Researcher: The target is a DUF1579 domain-containing protein from Deinococci, possibly just one domain of it: MAPTPSSQNGPEPQDVPSGRSPTLEPLEALVGQWFVAMTHVALPETVYGYKTYGWLEGRHFLIERAHFGHPDVPDSLAIIGADASGVGLSARYFDSRGVERELKMTLGGGKWTMWRDAPGFFQRFTGTFGEDGTTIDVVGELSKDGVTWAPDFTHTYSRGKAE

The starting design is an 85-residue minibinder: MTEGERIVEELRRLYLHYNKVGGGGDEEEFPRAEEELRQKFIELLRLVVKDPSVYEKLAPSSQRFYDNLFNFFAQDDEEVIRIAS

Predicted structure:
Amino acid sequence: MAPTPSSQNGPEPQDVPSGRSPTLEPLEALVGQWFVAMTHVALPETVYGYKTYGWLEGRHFLIERAHFGHPDVPDSLAIIGADASGVGLSARYFDSRGVERELKMTLGGGKWTMWRDAPGFFQRFTGTFGEDGTTIDVVGELSKDGVTWAPDFTHTYSRGKAE
Amino acid sequence: MTEGERIVEELRRLYLHYNKVGGGGDEEEFPRAEEELRQKFIELLRLVVKDPSVYEKLAPSSQRFYDNLFNFFAQDDEEVIRIAS
Repeated sequence: MAPTPSSQNGPEPQDVPSGRSPTLEPLEALVGQWFVAMTHVALPETVYGYKTYGWLEGRHFLIERAHFGHPDVPDSLAIIGADASGVGLSARYFDSRGVERELKMTLGGGKWTMWRDAPGFFQRFTGTFGEDGTTIDVVGELSKDGVTWAPDFTHTYSRGKAE
Repeated sequence: MTEGERIVEELRRLYLHYNKVGGGGDEEEFPRAEEELRQKFIELLRLVVKDPSVYEKLAPSSQRFYDNLFNFFAQDDEEVIRIAS
């Protein structure tokens, strides 16, 4: 039996599951393009945009880009990867307002959670994947004390594409 | 545009700014942004308490935003609770 070409003579760098943190595996559910409809408590109308998720070479980092058609909703970039503990995720976020943030994140079991704790200003975002993985409903919440939470925004993701 | 709607427009701007600086690294700006938002909300609250038609004349989206801000502050803000009582 002849070996296959060059890839057969050694492990593929980022395709070997044991060589990459297992916490990254659920991120595959995000890969691709999503149409996004958002509401925000401070905006009078629904805002529409899209997000894309794609792996950086090596598949250690998932790159999120977001684009919205409203001057008060920033366009953004986020870099999602395993956190320092190796059992969780983090997102490094950058936007068109010049804001930078680091958020903690989990994804698994059809549930997507992101959060950031700052003194007097706690944020969390909880997403629920639809049964077939083609929708995500996200609720964003804000808290002054980490205990009492108020609505801030919603996102509805769908994999609809212009036909 | 009504006086209530003019205040709501300012509240939208202040809320968006509050969200921006509260989640960022500008720790000196955050207390100022929070206080500006709070004081402007209290201004609208006083008008609504004095004359409930101020609220009734708000567009539905402005009413929802007012309600959200009221719930946000009334949970722990003694001045907001006192004015509304």

How does it sit?

Modeller: Every structure and binding effect here is a prediction, however plausible, and none is measured. Binder helix 1 lies against the target's H40–P44 stretch and reaches its R97, V99 and R101. Binder Y18 and F30 rest on target F121. Helix 4 puts F65 on target V41 and A42, and F72 on target L142, K144 and A150, while binder D76 forms a salt bridge with K144.

Researcher: Is G22D+F72R likely to strengthen binding?

Modeller: No, it is predicted to weaken it. Loop residue D22 gains salt bridges to target R101 and R116, but R72 only grazes the patch that phenylalanine covered. Lost hydrophobic packing may outweigh the new charge pairs. The starting design remains the parent.

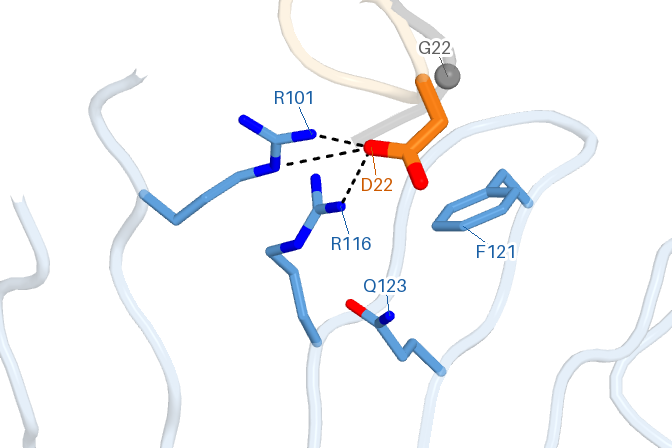
G22D beside target R101, R116 and F121, with the old side chain gray, the new one orange and target residues blue. These views use one predicted model apiece and draw its polar contacts as dashes; a bond that most other predictions lack is treated as absent in the text.

Researcher: Is R64K+F65R a neutral change?

Modeller: No, it is predicted to be very detrimental. Position 64 loses its faint touch on target P44. R65 keeps target A42 but leaves V41, and binder R12 loses its hydrogen bond to the A42 backbone. A charge probably suits this nonpolar spot poorly.

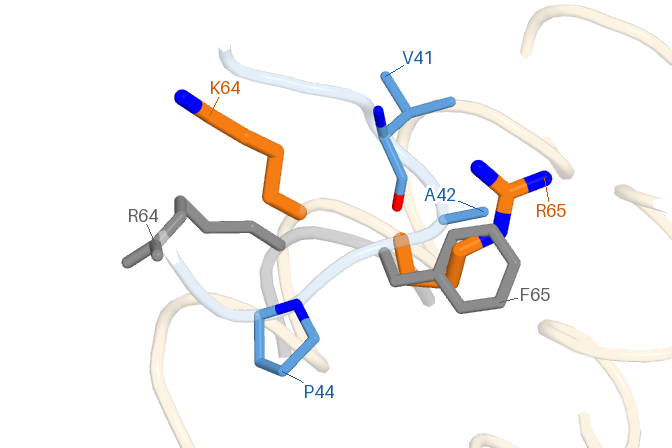
F65R and R64K near target V41, A42 and P44.

Researcher: Does R12F+N19W+G22I undermine what the parent does well?

Modeller: Yes, severely, in the prediction. No reliable pose emerges, so contacts cannot explain it. Phenylalanine could not make R12's hydrogen bond to target A42, but any of the substitutions may be responsible.

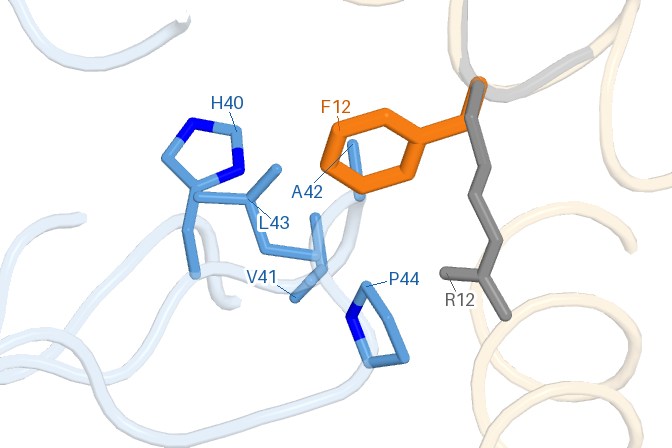
R12F laid onto the parent's pose, beside target H40 to P44.

Researcher: Does G23S+F30A+D76E strengthen or weaken the complex?

Modeller: It weakens the modelled complex. S23 hydrogen-bonds to target R101 and Q123, but the backbones of binder N19 and K20 release R101. In helix 2, alanine is too short to replace F30 on target G120 and F121. E76 gives up the K144 salt bridge and nears the target's negative D145.

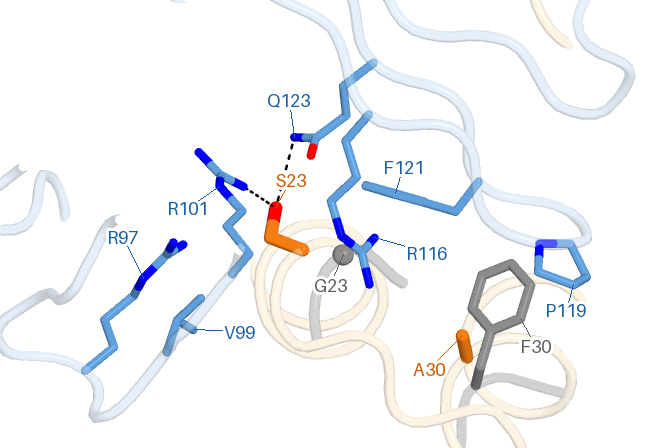
G23S and F30A near target R101, F121 and Q123.

Researcher: True or false: Y18M+K20A strengthens binding.

Modeller: False; predicted binding gets much weaker. M18 hardly reaches target F121, where tyrosine offered ring-to-ring packing. A20 keeps the backbone bond to target R101 but leaves R97 and V99. This design cannot separate those losses.

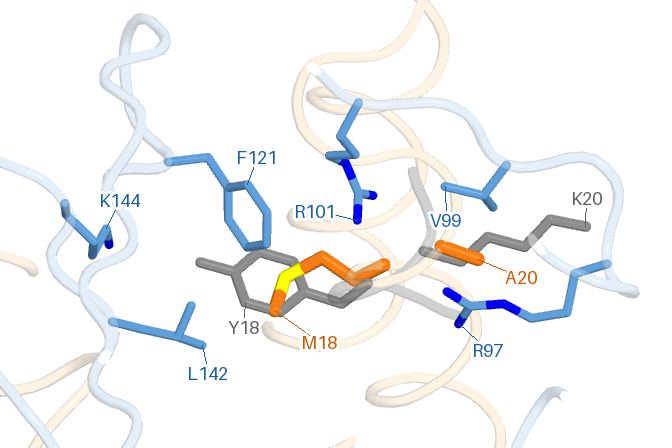
K20A and Y18M near target R97, V99, R101 and F121.

Researcher: Rate K20T+F72M as positive, negative or null for affinity.

Modeller: Strongly negative, by prediction. T20 hydrogen-bonds to target R97 but drops V99 and R101. M72 merely brushes target K144, suggesting that a flexible chain cannot fill in for the flat ring.

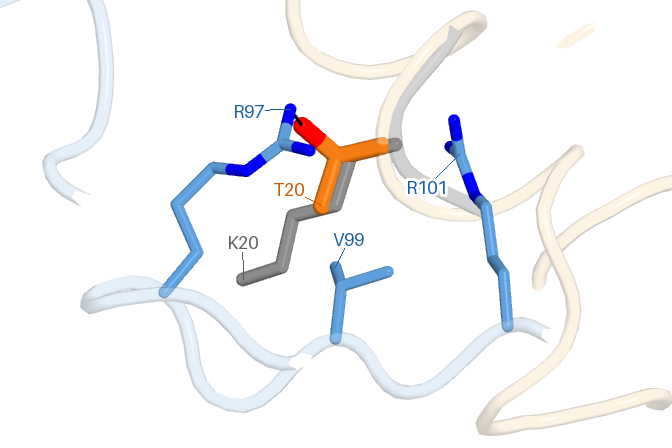
K20T beside target R97, V99 and R101.

Researcher: Is N19I+N68M+F72K likely to improve binding?

Modeller: No, it is expected to be far weaker. I19 lies against target F121 and L142, but the backbone bonds from binder 19 and 20 to R101 disappear. M68 keeps target V41 without asparagine's bond to the P151 backbone. K72 replaces packing with a positive charge near target K144, probably a repulsion.

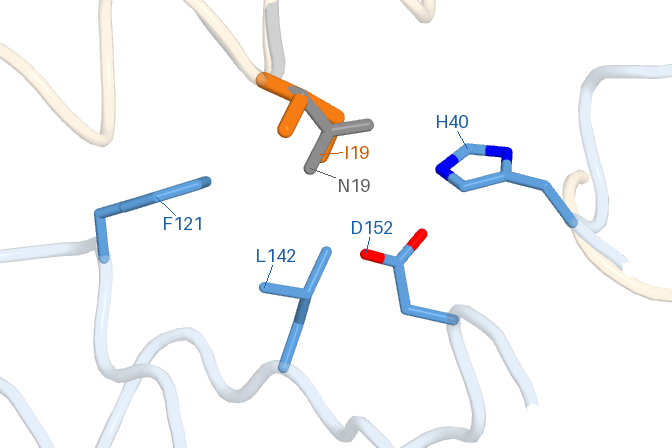
N19I among target H40, F121, L142 and D152.

Researcher: Is E34M+F72Y+D76E neutral for binding?

Modeller: No, the prediction is much worse. Yet M34 settles against target K144, Y72 keeps phenylalanine's contacts and adds S143, and E76 retains the salt bridge. E76 does approach target D145, and binder N68 leaves V41, but the contacts hardly explain so large a drop.

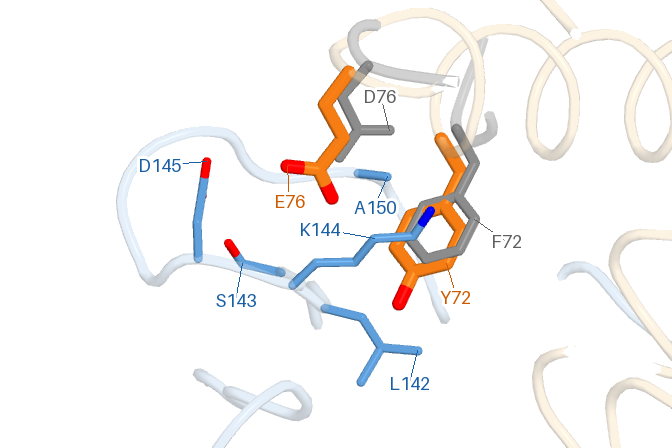
F72Y and D76E near target L142, K144, D145 and A150.

Researcher: Does L16A+F65E+D76E undermine the parent's binding?

Modeller: Yes, the prediction is far poorer, with no dependable pose to read contacts from. In the parent, L16 and F65 both cover target A42, so shrinking one and charging the other plausibly strips a hydrophobic anchor.

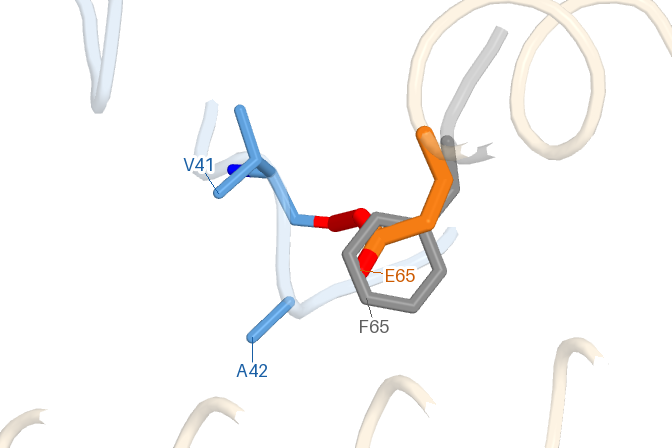
F65E beside target V41 and A42.

Researcher: Does K20L+F65N+F73V strengthen or weaken the complex?

Modeller: It greatly weakens the computed complex. L20 preserves lysine's contacts, and position 73 only skims target K144 either way. N65 trades packing on target V41 and A42 for a hydrogen bond to the V41 backbone, probably a poor exchange. Binder R12 also loses its bond to A42, and D76 its salt bridge.

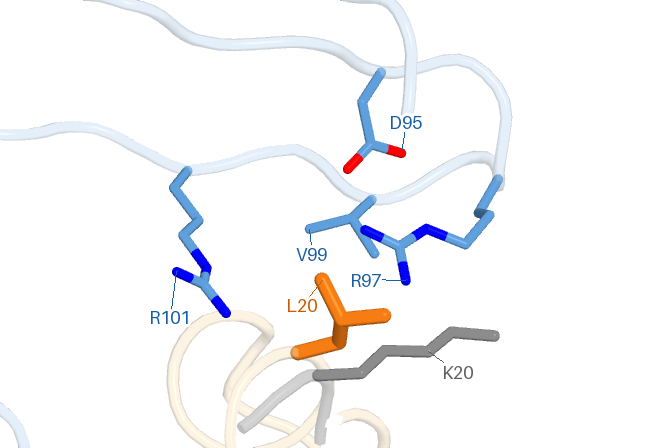
K20L beside target R97, V99 and R101.

Researcher: True or false: H17R+K20A+I81R strengthens binding.

Modeller: False; predicted binding is essentially unchanged, and the parent stays. Positions 17 and 81 have no lasting target contact before or after. A20 loses target V99 but still touches R97 and bonds to R101 through its backbone. The lysine side chain thus looks dispensable, which casts suspicion on Y18M in the earlier pairing.

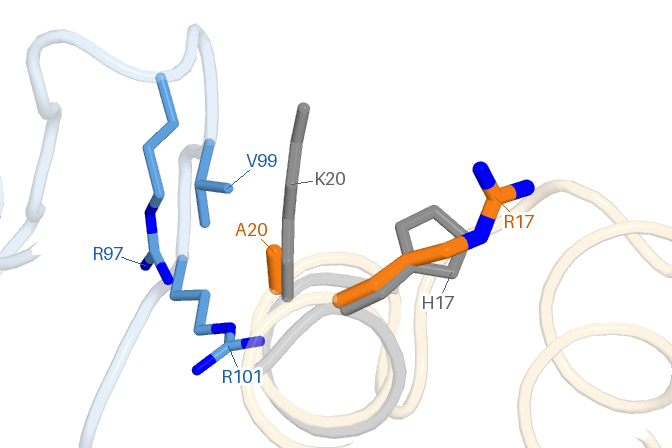
K20A and H17R, with target R97, V99 and R101.

Researcher: How would you rate S61L+R64F for affinity?

Modeller: Very negative, as modelled. L61 stays on target P44 and F64 gains V41, but binder R12 again loses its bond to A42. A bulkier residue at 61 may disturb the fit along this target loop, though that is an inference.

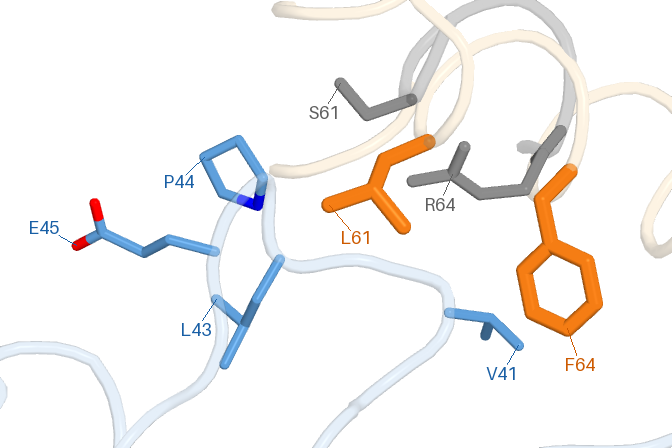
S61L and R64F near target V41, L43 and P44.

Researcher: Is G23W+F65Y+N68W likely to strengthen binding?

Modeller: No, it is predicted to be about neutral, so it is not kept. W23 spreads over target Y93, V99, L103, Q123 and F125, Y65 keeps phenylalanine's contacts, and W68 adds target A150 and D152. However, binder N19 and K20 lose their bonds to R101, which W23's backbone now engages instead of R116. Gains and losses may cancel.

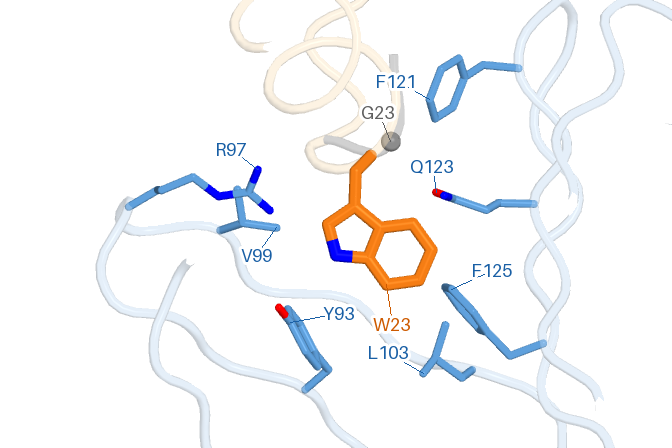
G23W among target Y93, V99, L103, Q123 and F125.

Researcher: Is L16F+R64Y+N68V a neutral change?

Modeller: No, it is predicted to be beneficial, and becomes the parent. F16 keeps target A42 and D72 and extends to H40 and L43. Y64 rests on target V41, which arginine did not. V68 stays on V41 and swaps the hydrogen bond to P151 for packing against it. Fuller nonpolar coverage probably helps, though no substitution earns the credit alone.

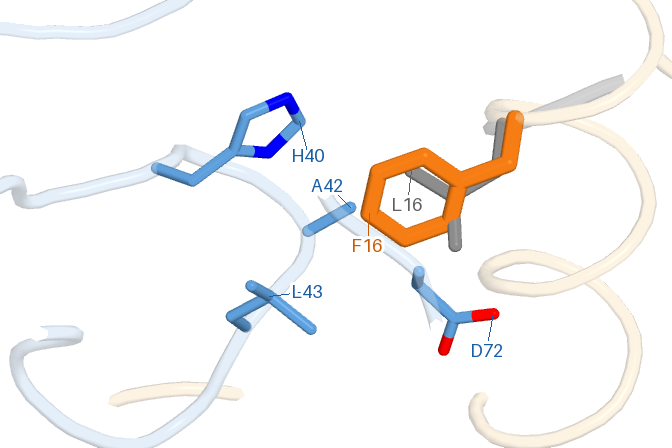
L16F against target H40, A42, L43 and D72.

Researcher: Does N19E+E34Y undermine what this parent does well?

Modeller: No, it builds on it in the prediction, and both substitutions are kept. In this parent, N19 touches target F121 and hydrogen-bonds to D152. E19 bonds to target H40 instead and keeps the backbone link to R101, although its charge sits near D152. Y34 lies along target K144 and hydrogen-bonds to it, where glutamate scarcely made contact. These gains seem to outweigh the like charges and binder F72's loss of A150.

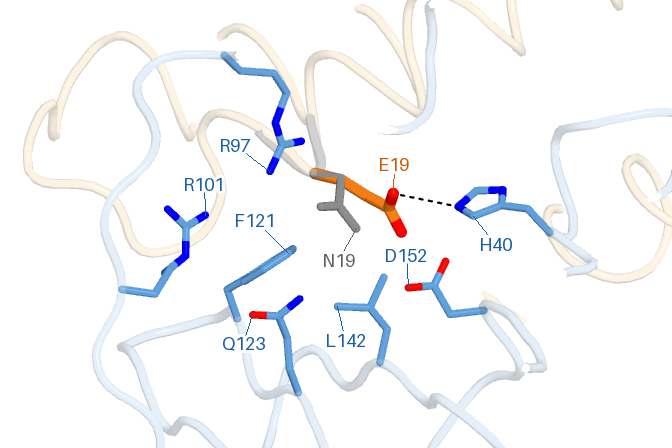
N19E near target H40, R101 and D152.

Researcher: Which design is best overall?

Modeller: The one carrying L16F+N19E+E34Y+R64Y+N68V, predicted with a confident interface to bind far better than the start: MTEGERIVEELRRLYFHYEKVGGGGDEEEFPRAYEELRQKFIELLRLVVKDPSVYEKLAPSSQYFYDVLFNFFAQDDEEVIRIAS

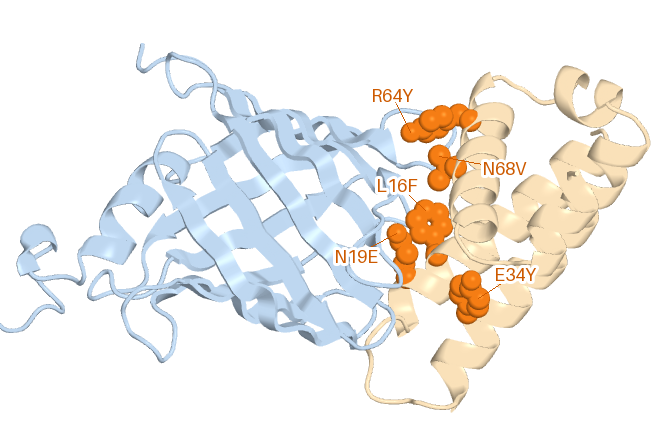
The whole final complex, with the target pale blue, the binder pale orange and side chains that differ from the start as orange spheres.

Researcher: What does this target want from a binder?

Modeller: The predictions favor nonpolar cover around target H40–P44: aromatic rings at binder 16 and 65, tyrosines at 15 and 64, valine at 68 and a small serine at 61, with R12 bonded to the A42 backbone. They favor Y18 and F30 on target F121, and F72, Y34 and D76 around target K144. Binder 19 suits a polar group reaching H40, while at 20 the backbone bond to R101 seems to matter more than the side chain.

They disfavor designs with a charge or asparagine at 65, any tested replacement of F72, glutamate at 76, or loss of the rings at 18 or 30. Those changes always came with others, so individual blame is uncertain. Extra contacts alone do not ensure better predicted binding; the gains come when new ones leave these anchors largely in place.